Designing a minibinder against a Pilimelia Aha1-like protein

The target is an Activator of Hsp90 ATPase homologue 1/2-like C-terminal domain-containing protein from Pilimelia, and the sequence used may be a single domain of it. The binding site spans strands, their adjoining loops and a short helical stretch.

Target sequence: MTPYGTGPAPAPLLHTVTVARPPDVTFALFTGGFGRWWPLSTHSVGGPRAVAVRLGDSVGGQVVEAVADGPPVLWGTVTVWDPPYRVAFSWHPGTPEPEATYVEVTFTRVDAATEVTLRHAGWANRPDGPAARERYARDWPLVLDHFTRACAAADARQ

Starting binder, a helical design of 68 residues: SLENMEHLFENFGKVFPEFYKKNKGKKDFDEILKSFLEKYKNFFESEEIYEEFKEEFIKRMKEKKEFR

On the target, the helical stretch includes G35 and R36, the strands carry V51 through R54 and V64 through V67, and a loop runs from A68 to P72. All structures and binding effects here come from calculation, not experiment. Each candidate carries mutations in the binder and is compared with the parent, the best design so far.

1. What do N11→S and F12→Y do to the starting design? Prediction: The pair is strongly disfavored by the calculation. Both original side chains rest against target V51, and N11 also hydrogen-bonds to its backbone. The candidate has no reliable binding pose. Serine may be too short for that bond, or tyrosine's hydroxyl may suit the nonpolar contact poorly.

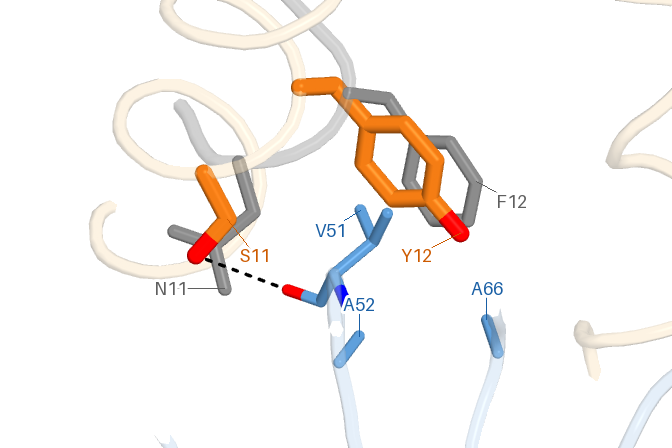
N11→S and F12→Y near target V51, A52 and A66, with old side chains gray, new ones orange and target residues blue. The close-ups each come from a single predicted structure, whose polar contacts are dashed; the text counts only contacts that most of the models share.

2. How do N4→E, V15→L and F43→Y fare? Prediction: They are predicted to diminish binding sharply. In the parent, N4 grazes target G32 and R36, V15 meets target V51, and F43 lies across target A52 to R54 and V64 to A66. Enlarging either hydrophobic residue could crowd the strands, but no dependable pose emerges to show it.

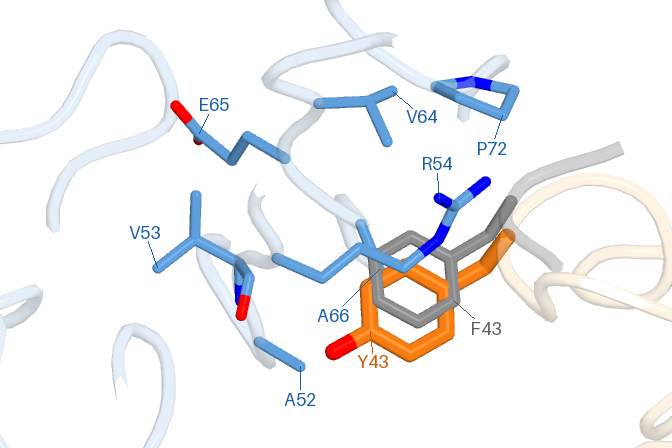
F43→Y among target A52, R54, V64 and A66.

3. What if F43→Y comes with E3→W and F12→E? Prediction: This candidate underperforms badly in silico, and its placement is uncertain. Binder E3 has no lasting contact, so suspicion falls on the phenylalanine replacements, which would bring a charge beside target V51 and a hydroxyl onto the strands.

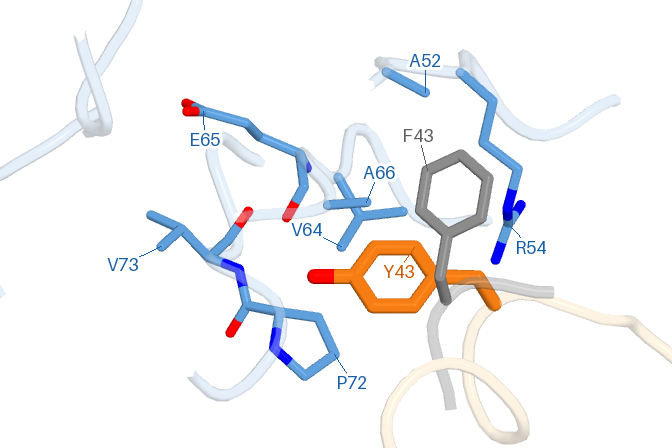
F43→Y overlaid on the parent's pose, near target A52, R54 and V64.

4. What follows from N11→W and V15→P? Prediction: The mutations are predicted to be severely deleterious. Both replace residues touching target V51, and no convincing complex results. Tryptophan may be too bulky to reproduce asparagine's hydrogen bond, while proline probably distorts the binder's first helix.

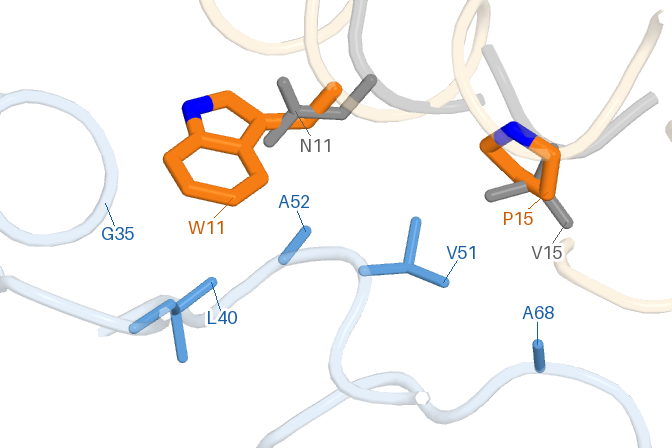
N11→W and V15→P near target G35, V51 and A68.

5. How does the design respond to K39→L and Y40→L? Prediction: The calculation heavily disfavors them. Binder K39 only brushes target D69, whereas Y40 leans on target A68. Leucines supply neither the charge nor the broad ring, which may matter beside this loop, although the candidate cannot be placed reliably.

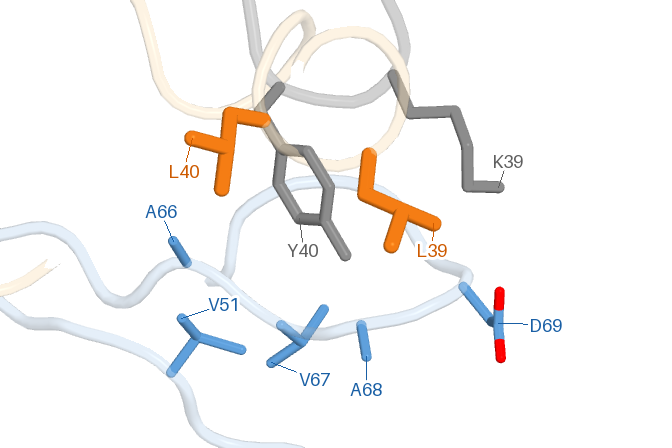
K39→L and Y40→L beside target A66 to D69.

6. What is the effect of L2→T with F43→V? Prediction: They are predicted to destabilize the complex greatly. Binder position 2 stays out of contact, while valine keeps only target A52 from phenylalanine's broad footprint. The binder shifts, and its K22 and E45 form salt bridges with target D69 and R36, respectively. These apparently cannot compensate for the missing ring.

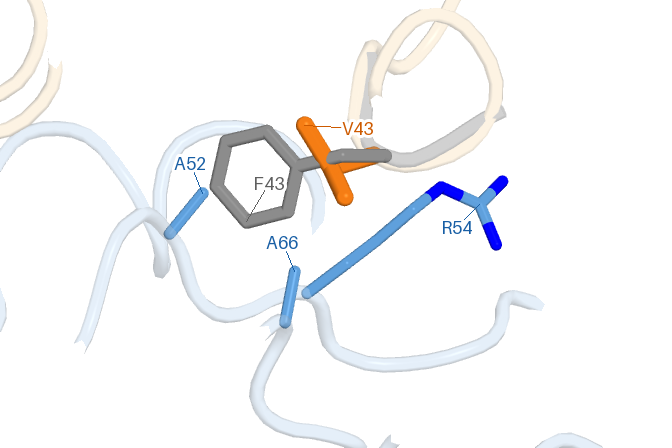
F43→V near target A52, R54 and A66, with the parent overlaid on the candidate's pose.

7. What happens with N4→E, Y40→P and E45→Q? Prediction: The combination underperforms by a wide margin in silico and finds no trustworthy pose. Proline removes the ring lying against target A68 and may disrupt the binder's second helix. Such damage could mask whatever the other mutations do near target R36 and R54.

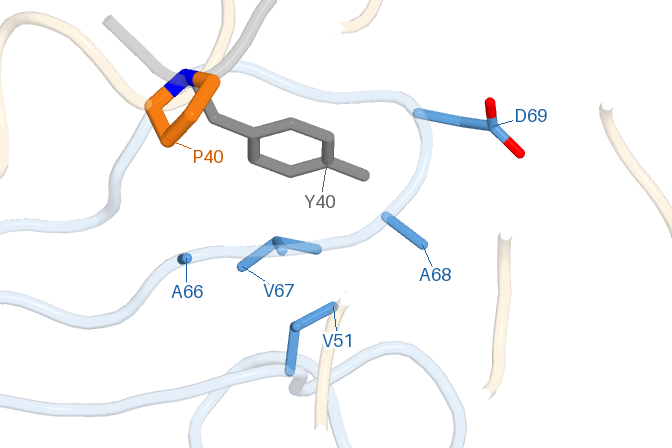
Y40→P overlaid on the parent's pose, beside target A66 to D69.

8. What about E45→Q with I49→E? Prediction: This pair is predicted to boost binding. Binder E45 lies against target R54 but close to the like charge of target D57. Neutral Q45 instead contacts target G56 and Q62, hydrogen-bonding to the latter's backbone. Binder position 49, previously unengaged, now forms a salt bridge with target R54. Binder L8 also reaches that arginine, though F43 loses its backbone hydrogen bond to it. Moving the negative charge plausibly satisfies the arginine with less repulsion. Both mutations are carried into the new parent.

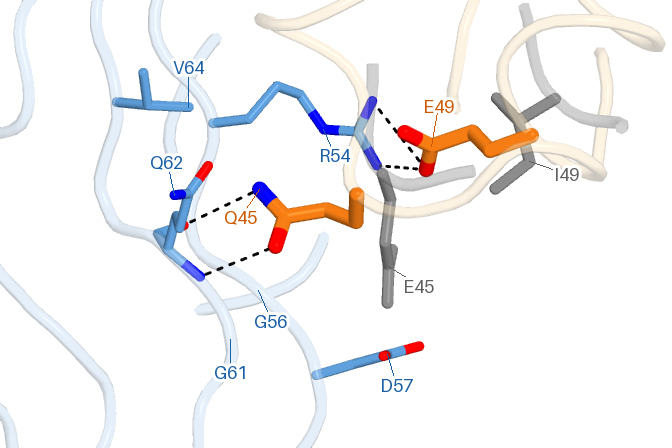
E45→Q and I49→E near target R54, G56, D57 and Q62.

9. How do N4→Q, F12→V and Y40→R affect this parent? Prediction: They are predicted to be highly deleterious. Binder N4 has no steady partner, but F12 and Y40 both touch target A66, and F12 also covers target V51. A small valine and a charged arginine may dismantle this aromatic packing, leaving the pose unresolved.

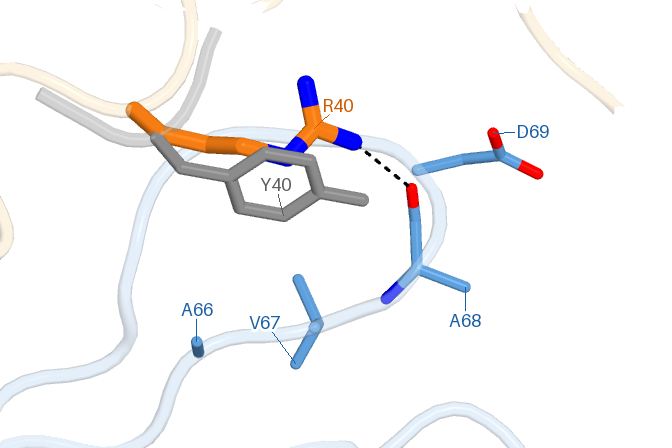
Y40→R beside target A66 to D69.

10. What comes of K22→M, Y40→F and F43→D? Prediction: The calculation strongly disfavors the set. The binder docks differently, with D43 hydrogen-bonding to target S41, T42 and H146, and F40 moving from target A66 to S41 and P48. Binder position 22 loses its faint contact with target D69. Aspartate is probably a poor occupant of the largely nonpolar patch that F43 covers.

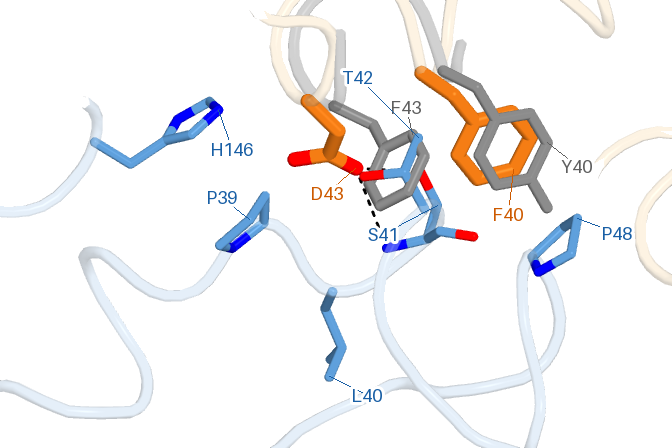
F43→D and Y40→F near target S41, T42, P48 and H146, with the parent overlaid on the candidate's pose.

11. And Y40→F with F43→Q? Prediction: Binding is predicted to diminish greatly. Of the old footprint at position 43, glutamine retains only target A52 and A66. The pose shifts, and binder N11 loses its hydrogen bond to target V51. F40 spreads over target V51 and A66 to A68, but this seemingly cannot offset the losses.

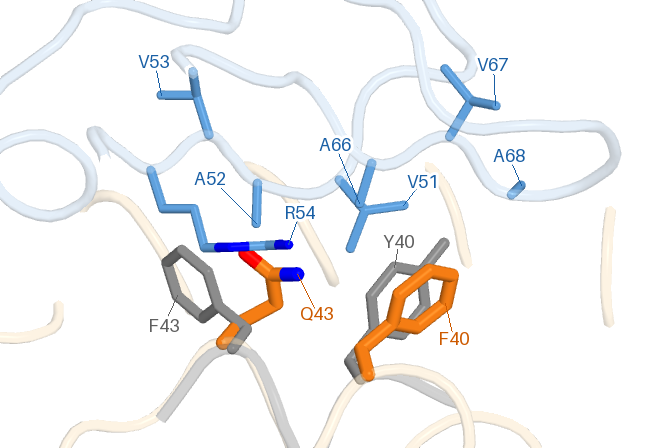
F43→Q and Y40→F near target V51, A52 and A66, with the parent overlaid on the candidate's pose.

12. What results from N4→E, H7→F and K39→I? Prediction: Together they are predicted to stabilize the complex. Previously idle, binder position 4 gains a salt bridge with target R54. F7 rests on target G35 and R36 as histidine does, and I39 skims target G70 to P72 instead of D69. Elsewhere, binder K22 pairs with target D69, and Y40 hydrogen-bonds to the backbone of target V67 and D69, while N11 loses its packing against target V51. The added polar contacts may explain the gain, but no single mutation can be credited. All three are kept, and this becomes the parent.

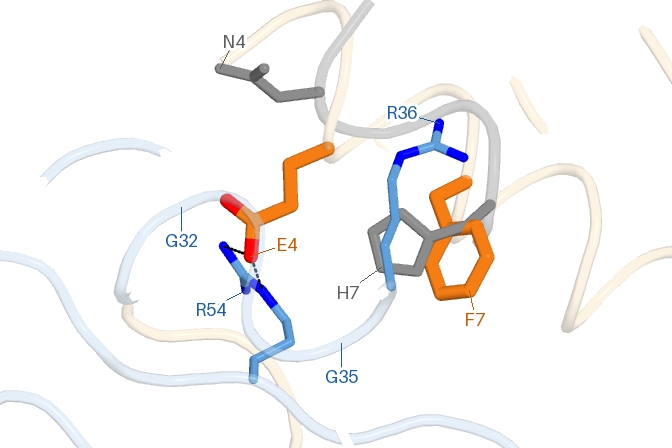
H7→F and N4→E near target G32, G35, R36 and R54.

13. How do K21→Q and Y40→Q compare? Prediction: They are predicted to be neutral, so the parent stays. Binder position 21 remains off the interface. Q40 gives up tyrosine's contact with target A66 and bonds to the backbone of target V67 and G70 rather than V67 and D69. Binder I39 settles against target G70. An amide can apparently stand in for tyrosine's hydroxyl here.

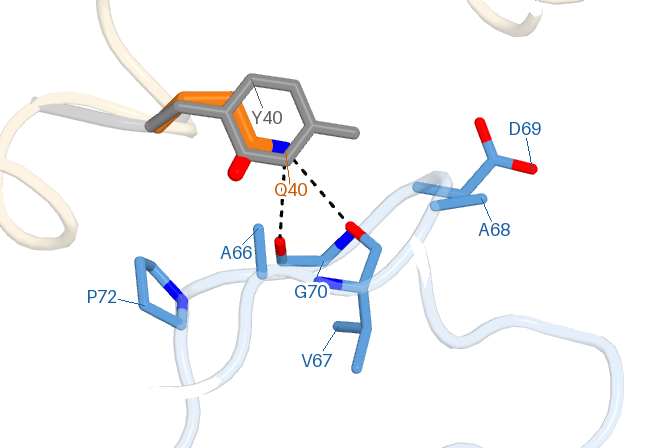
Y40→Q beside target V67, D69 and G70.

14. What do E3→Q and F44→V bring? Prediction: The candidate underperforms severely in silico, with no well-defined pose. The contacts do not readily explain this, since binder E3 bonds to target R36 through its own backbone and F44 only grazes target R54 and Q62. F44 might instead support the binder's fold.

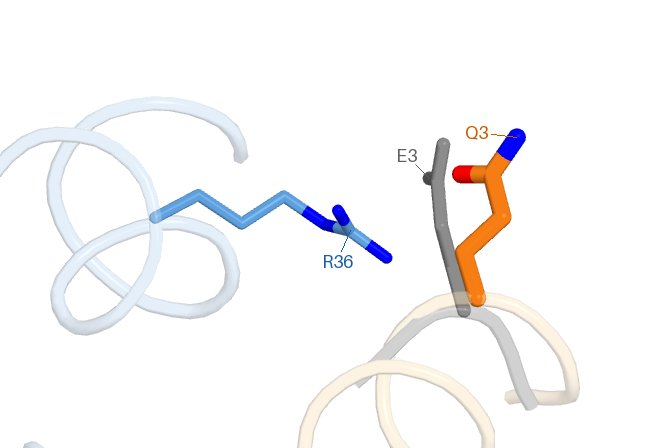
E3→Q overlaid on the parent's pose, beside target R36.

15. What if L2→K accompanies Y40→Q? Prediction: The calculation has no clear preference, and the parent is retained. Binder position 2 makes no lasting contact as either residue. Q40 again bonds to the backbone of target V67 and G70, while binder V15 and I39 gain contact with target A68 and G70, perhaps balancing the lost ring.

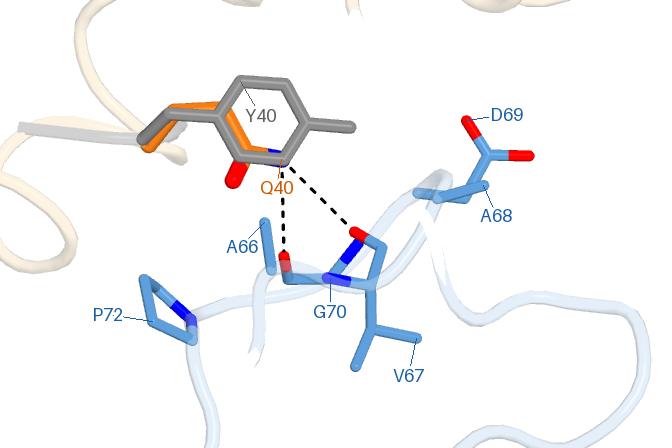
Y40→Q near target A66, V67 and G70.

16. How does E4→Q with Y40→L perform? Prediction: It is predicted to destabilize the complex substantially. Q4 trades the salt bridge for hydrogen bonds to target R54 and the G32 backbone. Leucine's side chain cannot bond to the backbone of target V67 or D69 and merely brushes target P72. Either loss could be responsible.

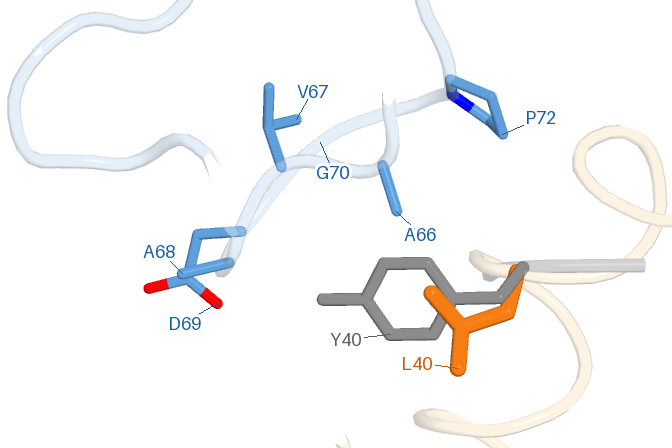
Y40→L near target V67, D69 and P72.

17. Where do L37→T and Y40→Q leave the design? Prediction: The effect is predicted to be neutral, and neither is adopted. Binder position 37 stays clear of the target, and Q40 keeps the backbone bond to target V67. Binder N11, V15 and I39 gain packing while Q45 loses some, changes that may roughly cancel.

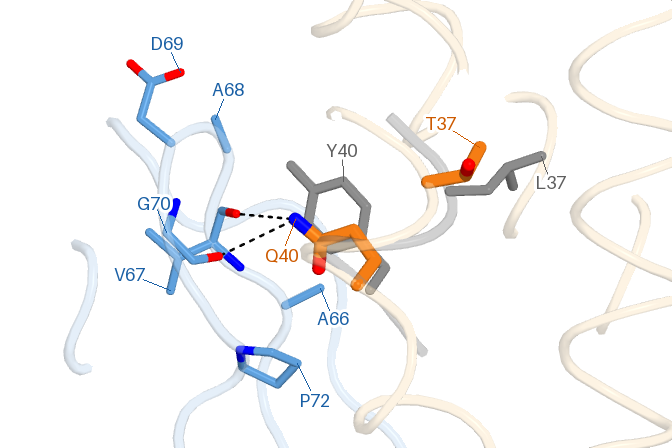
Y40→Q and L37→T with target A66 to G70.

18. What happens when F7→H and Q45→E join L8→I? Prediction: The trio is strongly disfavored by the calculation. H7 adds a hydrogen bond to the backbone of target G35, but I8 loses leucine's contact with target R54. E45 forms a salt bridge with that arginine, yet gives up target Q62 and again approaches target D57. Binder Y40 also loses its bond to target D69. Repulsion and lost contacts plausibly outweigh the new bonds.

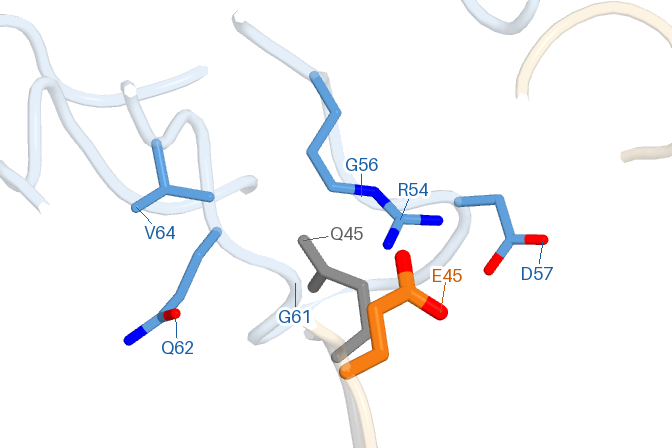
Q45→E near target R54, D57 and Q62.

19. What is the effect of Y40→W and N42→Y? Prediction: They are predicted to be markedly deleterious. W40 lies along target A66 to A68 but lacks tyrosine's hydrogen bonds to the target backbone. Binder position 42 makes only glancing contacts, near target Q62 and P72, before and after. More aromatic surface seems a poor substitute for those bonds.

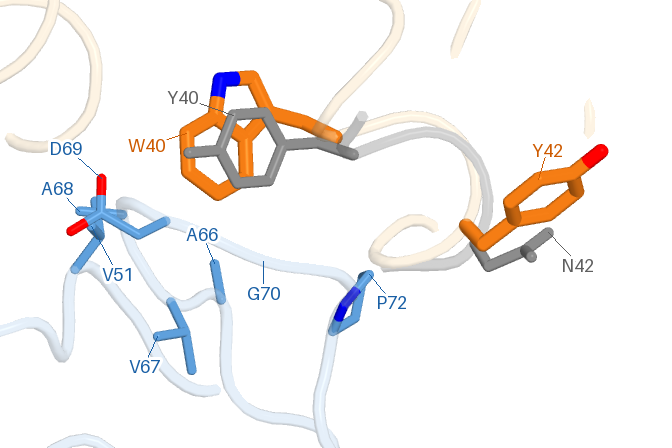
Y40→W and N42→Y near target A66 to G70 and P72.

The best design overall is candidate 12, which far outperforms the starting design in silico. It carries N4→E, H7→F, K39→I, E45→Q and I49→E.

Final sequence: SLEEMEFLFENFGKVFPEFYKKNKGKKDFDEILKSFLEIYKNFFQSEEEYEEFKEEFIKRMKEKKEFR

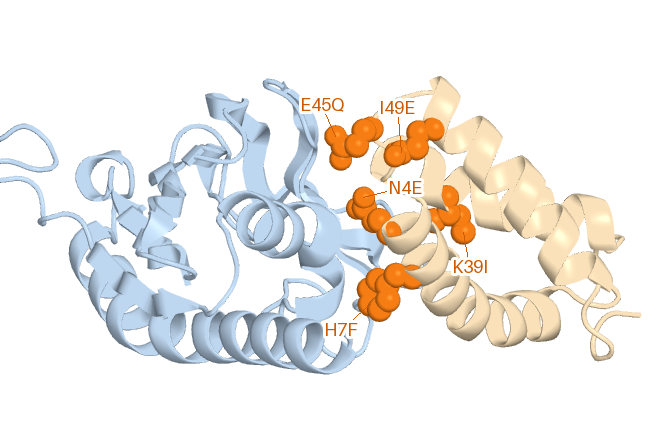
The final complex, with the target pale blue, the binder pale orange and side chains that differ from the start as orange spheres.

The predictions favor a hydrophobic center on the target's strands. Binder F43 covers target A52 to R54 and V64 to A66, binder F12 and V15 meet target V51, and binder N11 hydrogen-bonds to that valine's backbone. Every candidate that replaces one of these fares much worse, though always with other mutations present. Phenylalanine appears especially well suited to position 43, where tyrosine, valine, aspartate and glutamine all accompany large predicted losses.

Around that center, the predictions favor well-placed polar groups. Target R54 is met by glutamates at binder positions 4 and 49 and leucine at 8, and target D69 by lysine at 22. A neutral amide suits binder position 45, near target D57 and Q62, while a ring at binder position 7 covers target G35 and R36. In the final interface, binder position 40 seems to need a hydrogen-bonding side chain that reaches the backbone of target V67, with tyrosine and glutamine serving about equally.

The calculations argue against shrinking the central phenylalanines or making them polar, putting proline in the contacting helices, placing an acid near target D57, and trading position 40's hydrogen bonds for hydrophobic bulk.